# Fitting an antibody to a surface-adhesin protein E-like domain

The surface this antibody covers is mostly β-strand, with adjoining loops and a little helix. Aromatic and aliphatic side chains lie among acidic ones, offering both packing surfaces and hydrogen-bond partners. The target is a surface-adhesin protein E-like domain-containing protein from Pseudomonadota, and the binder is an antibody Fv.

Target sequence: MNKLITVILGLLLSSACYASGNWVKIMENEDAVLFLDKDSITQTQVEHVKRAELIFNNKKNAYSTVTVYEINCKSKQDHRVKISDYEKADAQGKLLGSQVINEPLEPADQRAVDLICH

Starting binder: VH: QVQLVQSGAEVKKPGSSVKVSCKASGGTFSKYAYSWVRQAPGQGLEWMGGIIPILGTANYAQKFQGRVTITADESTSTAYMELSSLRSEDTAVYYCARDLTKRGKYDPEPFIGLDIWGQGTTVTVSS VL: QSALTQPASVSASPGQSITISCTGTSSNIRLYGLVSWYQQHPGKAPKLLIFDVSKRPSGVSHRFSGSKSGNTASLTISGLQAEDEADYYCSSYAYLNRLVFGTGTKVTVL

The predicted pose of the binder on its target:
Amino acid sequence: MNKLITVILGLLLSSACYASGNWVKIMENEDAVLFLDKDSITQTQVEHVKRAELIFNNKKNAYSTVTVYEINCKSKQDHRVKISDYEKADAQGKLLGSQVINEPLEPADQRAVDLICH
Amino acid sequence: QVQLVQSGAEVKKPGSSVKVSCKASGGTFSKYAYSWVRQAPGQGLEWMGGIIPILGTANYAQKFQGRVTITADESTSTAYMELSSLRSEDTAVYYCARDLTKRGKYDPEPFIGLDIWGQGTTVTVSS
Amino acid sequence: QSALTQPASVSASPGQSITISCTGTSSNIRLYGLVSWYQQHPGKAPKLLIFDVSKRPSGVSHRFSGSKSGNTASLTISGLQAEDEADYYCSSYAYLNRLVFGTGTKVTVL
Repeated sequence: MNKLITVILGLLLSSACYASGNWVKIMENEDAVLFLDKDSITQTQVEHVKRAELIFNNKKNAYSTVTVYEINCKSKQDHRVKISDYEKADAQGKLLGSQVINEPLEPADQRAVDLICH
Repeated sequence: QVQLVQSGAEVKKPGSSVKVSCKASGGTFSKYAYSWVRQAPGQGLEWMGGIIPILGTANYAQKFQGRVTITADESTSTAYMELSSLRSEDTAVYYCARDLTKRGKYDPEPFIGLDIWGQGTTVTVSS
Repeated sequence: QSALTQPASVSASPGQSITISCTGTSSNIRLYGLVSWYQQHPGKAPKLLIFDVSKRPSGVSHRFSGSKSGNTASLTISGLQAEDEADYYCSSYAYLNRLVFGTGTKVTVL
């Protein structure tokens, strides 16, 4: 399967601009492609809890959605913590809006555990 | 084929809450998005919010944020909508509906088109 | 959240064609293009006619077609029949995984 990986040569853009990163394609169909931004994976202040960003690119309309997940790598539970819509693919263009989400933890998909928790 | 069966009609007083159930039969429950849509007498359709059970999360129309809670129980294949602090203008038929698109937990776009609808639940709010 | 704007009513004789407009904003219909159309007969639940602007679910007559241009989506009913007398609603994806419905259009078959 063709995997699209973008490597950033040590340069990050400001918080208002989303930088292209070391992205792993998780899924693709005729309507959309989903990436995990590997450079977004961070350890939070809570033990065993990591944060990661997933990017949805719409193929038919050039907008994107960035979803921030927190995953507890010990309990293998995750939840969404933020959603942001962008005018263009790859989280580019104008930020159309964002919403902080306080969802209860639920069992994580094993693929997310494997990619984020190692 | 797939059917959505909702709980029966309810009469409520202002200030109370109502919880409407929507049981899905046939096929996979957790991999579809479910919406709640209401319709006041003589009025149009109004989206209240929705949930994708495999994600375990709900999304709400801004008008209902803080008053509505949408949940799902995978073991019974049932979605729920609870509306609190009821007012007379909440008198309506409440529909649950399923999006046509089968979803993985991390798949894109939850809502494209609502192809399976429940029969509706009439909620009357009167003093 | 603003509803999408539709004409309140449209009427035509059997066999004619009608078009129902649905006007949104650049941040929904034009940008996302996730427009659906529903038919509702009195006392019944809505039925999906069109999704993703122009796609028909299995079992929906080819007399129903959809399109969009700019901020406006359109539903066309060709060969109008008595059973097409109903209320019609558009719906559009809004940002942050939300939907919005149109104001609705009553179609009368003369």

Every structure here is computed, and every outcome comes from a prediction of the interface rather than a measured affinity. Binder residues carry H: or L: for the heavy or light chain, while target residues have no prefix. Numbering is sequential along each chain, not by an antibody scheme.

In the starting design, our first lead, CDR-H3 lies against L54, F56, Y69 and D78. CDR-L1 meets the loop containing Y63, CDR-L3 covers the strands around I83 and G97, and CDR-H2 reaches E103.

## 1. Candidate L:L96I

This swap replaces a CDR-L3 leucine that rests against I83, G97, S98 and Q99 and hydrogen-bonds to D85 through its backbone. Versus the current lead, L:L96I is predicted to bind worse.

No reliable pose emerges, so there are no new contacts to read. Isoleucine is as hydrophobic as leucine but branches nearer the backbone, which suggests that shape matters here. Leucine stays.

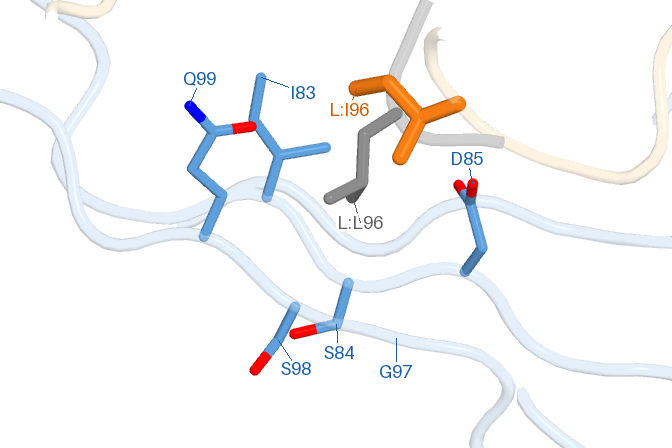
L:L96I beside target I83, D85 and G97 to Q99, with the old side chain in gray, the new one in orange and target residues in blue. These views use one predicted model apiece and draw its polar contacts as dashes; a bond that most other predictions lack is treated as absent in the text.

## 2. Candidate H:Y106L

Leucine replaces a CDR-H3 tyrosine that sits among L54, Y69, D109 and A112 and hydrogen-bonds to D78. In comparison to the current lead, the binder carrying H:Y106L shows a loss of predicted affinity.

The modelled complex is too uncertain to interpret. Leucine has neither a broad ring nor a hydroxyl, so it probably cannot cover the hydrophobic patch and satisfy D78 together. The tyrosine is kept.

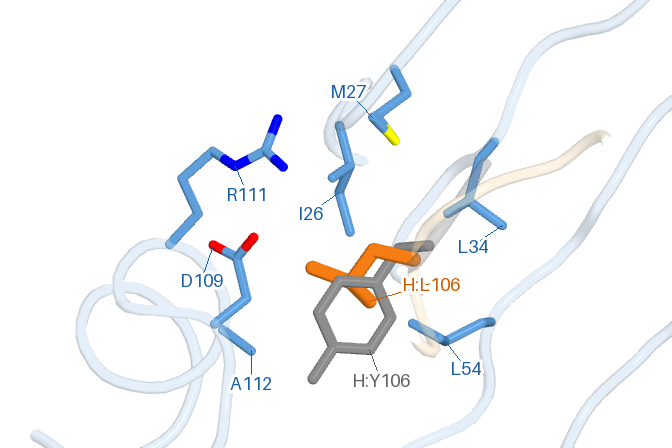
H:Y106L with target M27, L34, L54, D109 and A112.

## 3. Candidate L:L96N

The leucine lying across I83 and G97 to Q99 now becomes asparagine. With this swap, binding is expected to decrease relative to the current lead.

The binder cannot be placed with confidence. Asparagine is close to leucine in outline but polar, and burying its amide may cost more than the site repays. Together with candidate 1, this suggests a need for both leucine's shape and its hydrophobicity. The lead is unchanged.

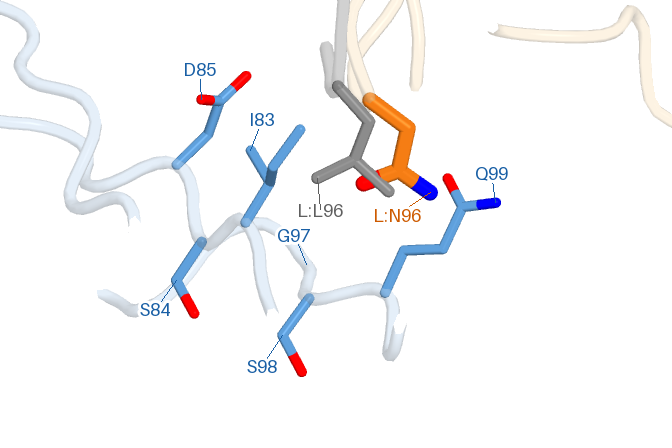
L:L96N laid onto the earlier design's pose, near target I83, D85 and G97 to Q99.

## 4. Candidate L:L31G

This swap removes a CDR-L1 side chain that leans on Y63. When you put L:L31G into the binder, predicted affinity for the target falls.

Again there is no trustworthy pose. Glycine gives up the packing surface and also makes a loop more flexible, and either effect could be responsible. L:L31 remains.

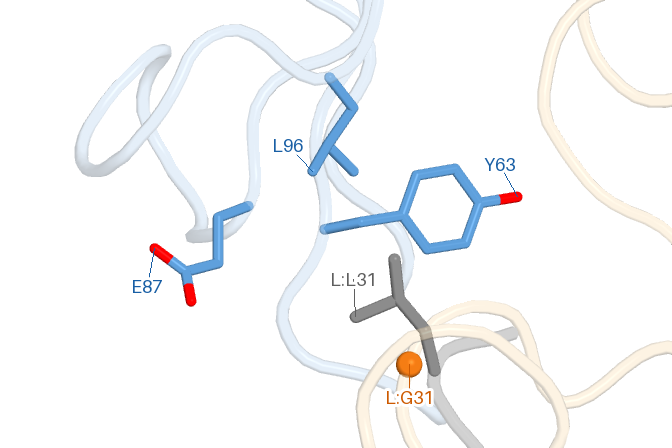
L:L31G with target Y63, E87 and L96.

## 5. Candidate H:L55D, H:G104E and H:D107N

H:L55D lies in CDR-H2, while H:G104E and H:D107N lie in CDR-H3. None of the old residues touches the target consistently. Versus the current lead, the combination is predicted to bind better.

H:D55 forms a salt bridge with R80, though it also approaches the like-charged E103. H:N107 settles against F56, where a neutral amide is plausibly more comfortable than a carboxylate. H:E104 makes no lasting contact, and H:R103 now sits near the similarly positive R80. The new attractions may outweigh the repulsions, but no single swap can take the credit. All three enter the lead.

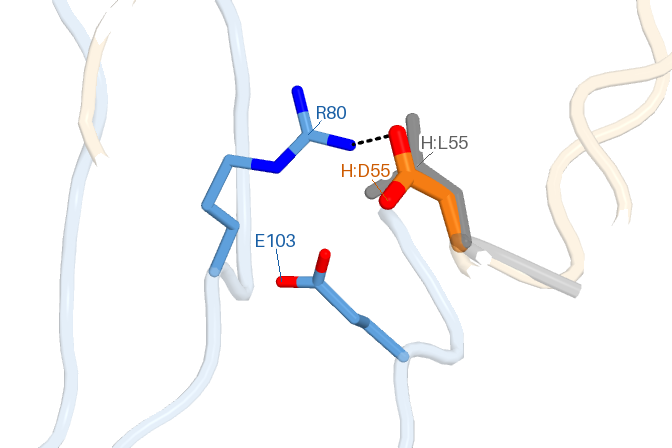
H:L55D with target R80 and E103, the old binder laid onto the new pose.

## 6. Candidate L:L34Y

Tyrosine replaces a CDR-L1 leucine that has no stable contact with the target. In comparison to the current lead, the binder carrying L:L34Y shows a large gain in predicted affinity.

The new tyrosine both packs against Y63 and hydrogen-bonds to it, probably spanning a gap that leucine cannot. Elsewhere, H:R103 trades its closeness to R80 for a salt bridge with E106, H:K105 meets E106, and H:T57 meets I101, while L:Y32 loses its backbone hydrogen bond to N61. Part of the gain may therefore come from the whole Fv seating differently. L:L34Y is carried forward.

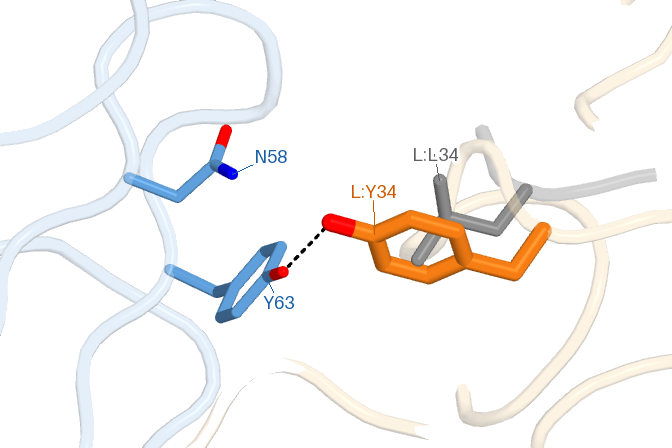
L:L34Y with target N58 and Y63.

## 7. Candidate H:Y106N, H:P108N and L:L96V

In the current lead, H:Y106 touches M27, L34, L54, Y69 and A112, with hydrogen bonds to D78 and the D109 backbone. Nearby, H:P108 rests on F56 and T65, while L:L96 still covers I83 and G97 to Q99. Once the two asparagines and the valine are in place, binding is expected to decrease sharply.

No dependable pose results. The swaps reduce hydrophobic surface in both CDR3 loops, a likely cause, although their individual costs cannot be separated. None is kept.

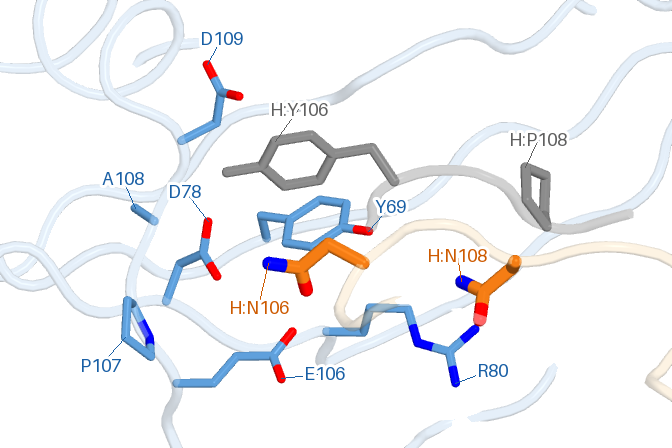
H:Y106N and H:P108N laid onto the earlier design's pose, with target Y69, D78, R80 and E106 to D109.

## 8. Candidate L:Y32F

This swap takes the hydroxyl off a CDR-L1 tyrosine that lies against Y63. When you put L:Y32F into the binder, computed affinity falls.

Phenylalanine keeps the Y63 contact and even restores the backbone hydrogen bond to N61, so the contacts do not explain the loss. The hydroxyl may suit the polar surroundings, since it bonds to D85 in the starting design. Tyrosine stays.

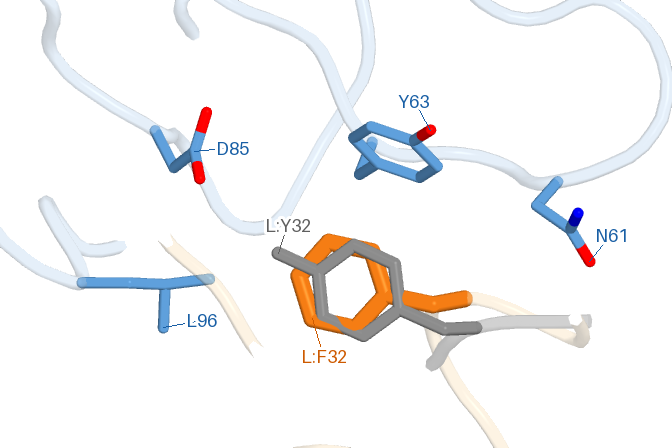
L:Y32F with target N61, Y63, D85 and L96.

## 9. Candidate H:A58L, H:E109S and L:N97Y

H:A58 in CDR-H2 only grazes Q99, and L:N97 in CDR-L3 just brushes I83. H:E109 in CDR-H3 contacts F56 and hydrogen-bonds to Y63. Versus the current lead, this set of swaps is predicted to bind worse.

L:Y97 packs against I83 and hydrogen-bonds to R80, but neither H:L58 nor H:S109 holds a target contact. H:T57 gains a bond to R80 while leaving I101, L:L31 reaches target L96, and H:N107 leaves F56. The lost packing may outweigh the additions, though no one swap can be blamed. All are dropped.

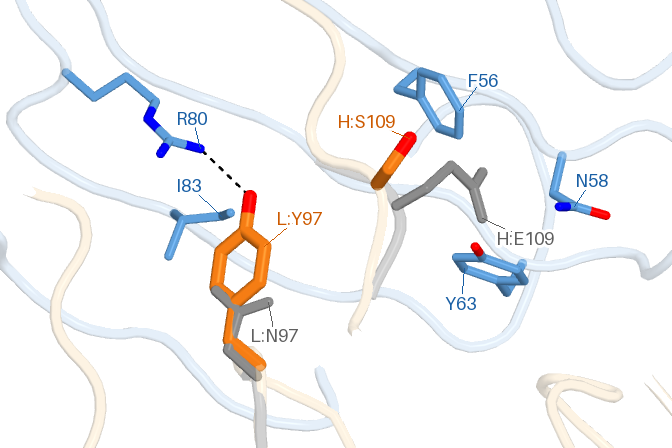
H:E109S and L:N97Y with target F56, N58, Y63, R80 and I83.

## 10. Candidate H:E109N

The glutamate touching F56 and Y63 now changes alone, to a shorter, neutral amide. In comparison to the current lead, the binder carrying H:E109N shows a gain in modelled affinity.

H:N109 has no persistent target contact, so any benefit seems indirect. L:G33 gains a backbone hydrogen bond to N61 and H:K105 meets A108, while H:Y106 leaves A112. Perhaps holding a charge beside F56 costs more than the bond to Y63 returns. Serine also removes that charge in candidate 9, but the accompanying swaps obscure its effect. H:E109N joins the lead.

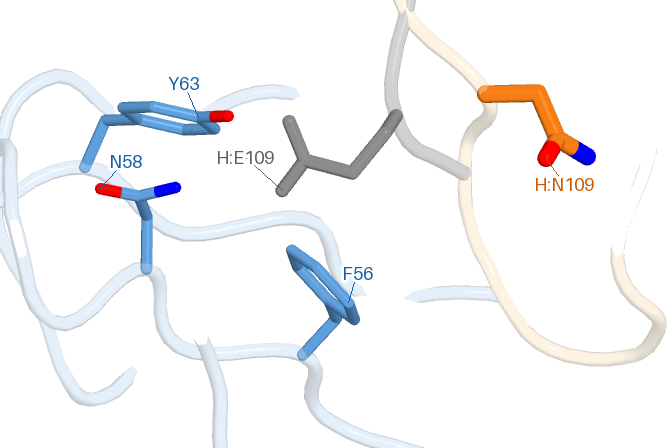
H:E109N with target F56, N58 and Y63.

## 11. Candidate H:D55S, H:T57I and L:L96R

In CDR-H2, H:D55 pairs with R80, and H:T57 touches I101 and hydrogen-bonds to E103. L:L96 lies across I83, D85 and G97 to Q99. With serine, isoleucine and arginine in their respective places, binding is expected to decrease greatly relative to the current lead.

H:S55 touches E103 but cannot form the salt bridge, and H:I57 keeps only I101. L:R96 merely skims D85, S98 and Q99, and its neighbour L:Y95 loses D85. A long, charged side chain probably fits the leucine site poorly, though the CDR-H2 losses may matter as well. The lead stands.

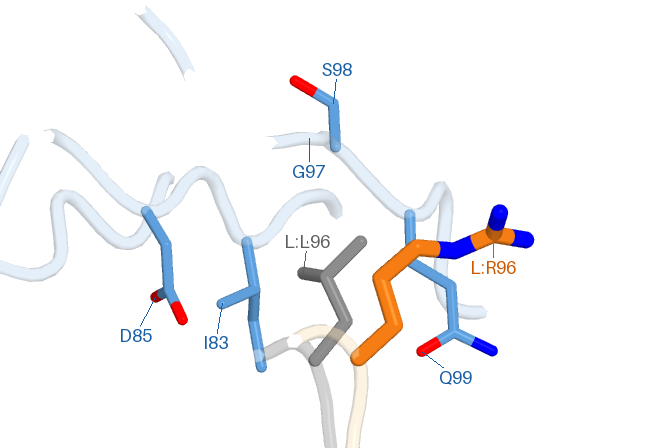
L:L96R with target I83, D85, G97, S98 and Q99.

## 12. Candidate L:Y95K

Lysine replaces a CDR-L3 tyrosine that covers target D85, L96 and G97. When you put L:Y95K into the binder, predicted affinity falls steeply.

The lysine makes only glancing contact with target L96 and forms no salt bridge with D85. Across the interface, H:T57 loses I101 and E103, while H:R103 pairs with E103 but approaches R80. The broad ring probably provides support that a flexible chain cannot, even with an opposite charge nearby. L:Y95 is retained.

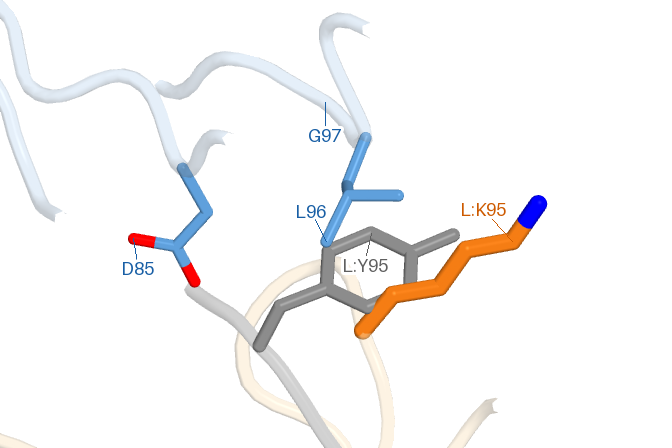
L:Y95K with target D85, L96 and G97.

## 13. Candidate H:N59D, H:N107G and L:L96I

H:N59 in CDR-H2 hydrogen-bonds to Q99, H:N107 rests on F56, and L:L96 occupies its site between I83 and Q99. Versus the current lead, the combination is predicted to bind far worse.

H:D59 loses Q99, and H:G107 hardly reaches F56. L:I96 keeps much of leucine's packing but lacks the G97 contact and the backbone bond to D85, consistent with the shape argument from candidate 1. H:T57 also disengages from I101 and E103. New salt bridges, H:K31 to E106 and H:R103 to E103, apparently do not compensate. The loss cannot be divided among the swaps, and none is adopted.

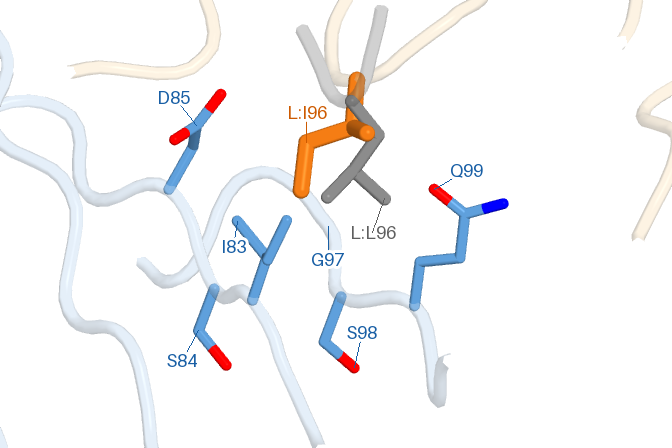
L:L96I with target I83 to D85 and G97 to Q99.

## 14. Candidate L:Y32T

The CDR-L1 tyrosine beside Y63 becomes the much smaller threonine. In comparison to the current lead, the binder carrying L:Y32T shows essentially no change in predicted affinity.

Threonine touches both N61 and Y63. The heavy chain loses the salt bridge to R80 and the H:T57 contacts with E103, but gains packing on A112 and hydrogen bonds to the backbones of N102 and P107. These changes may cancel. Threonine also has a hydroxyl, which phenylalanine lacks, so polarity may matter more here than a ring. The lead keeps its tyrosine.

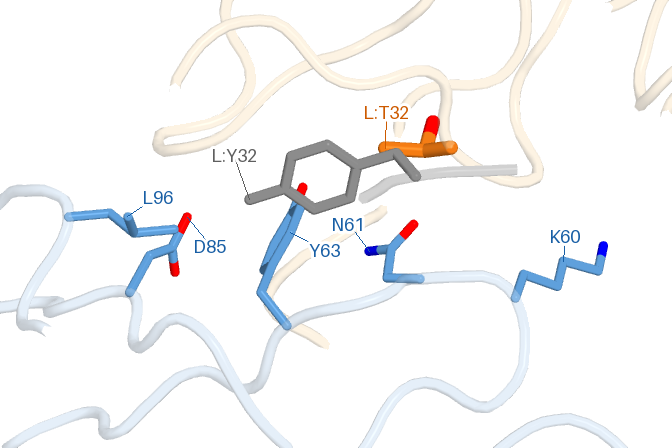
L:Y32T with target K60, N61, Y63, D85 and L96.

## The final design and what the target wants

The best design overall is candidate 10, which carries H:L55D, H:G104E, H:D107N, H:E109N and L:L34Y. It is predicted to bind far better than the start, and its interface is modelled with confidence.

Final binder: VH: QVQLVQSGAEVKKPGSSVKVSCKASGGTFSKYAYSWVRQAPGQGLEWMGGIIPIDGTANYAQKFQGRVTITADESTSTAYMELSSLRSEDTAVYYCARDLTKREKYNPNPFIGLDIWGQGTTVTVSS VL: QSALTQPASVSASPGQSITISCTGTSSNIRLYGYVSWYQQHPGKAPKLLIFDVSKRPSGVSHRFSGSKSGNTASLTISGLQAEDEADYYCSSYAYLNRLVFGTGTKVTVL

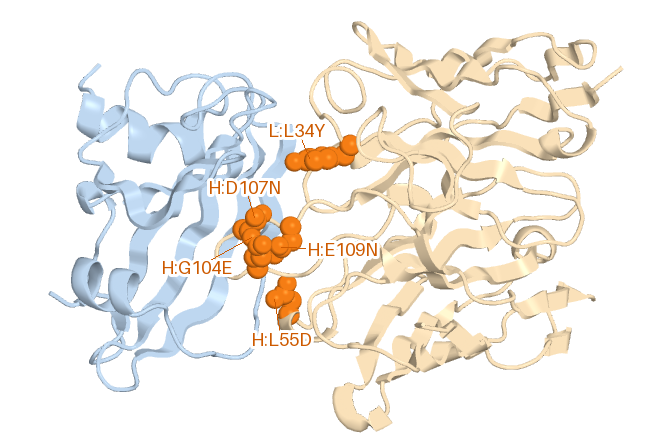
The whole final complex, with the target in pale blue, the binder in pale orange and side chains that differ from the start as orange spheres.

The predictions favor tyrosines at the main anchor points: H:Y106 between the hydrophobic patch and D78, L:Y34 against Y63 with hydrogen bonds to Y63 and N58, and L:Y95 over target D85, L96 and G97. They also favor leucine at L:96 over every alternative tried, and a packing side chain rather than glycine at L:31.

Around these anchors, they prefer neutral asparagine to glutamate at H:109, and tyrosine or threonine to phenylalanine at L:32. The best model also places H:N107 and H:P108 on F56, with H:D55, H:T57 and H:N59 as polar partners for R80, E103 and Q99. Those positions change only in combinations, so the case for each is less certain.

The predictions argue against shrinking the anchors, moving the branch point of L:L96, or trading CDR-L3 packing for a positive charge, even with the acidic D85 close by.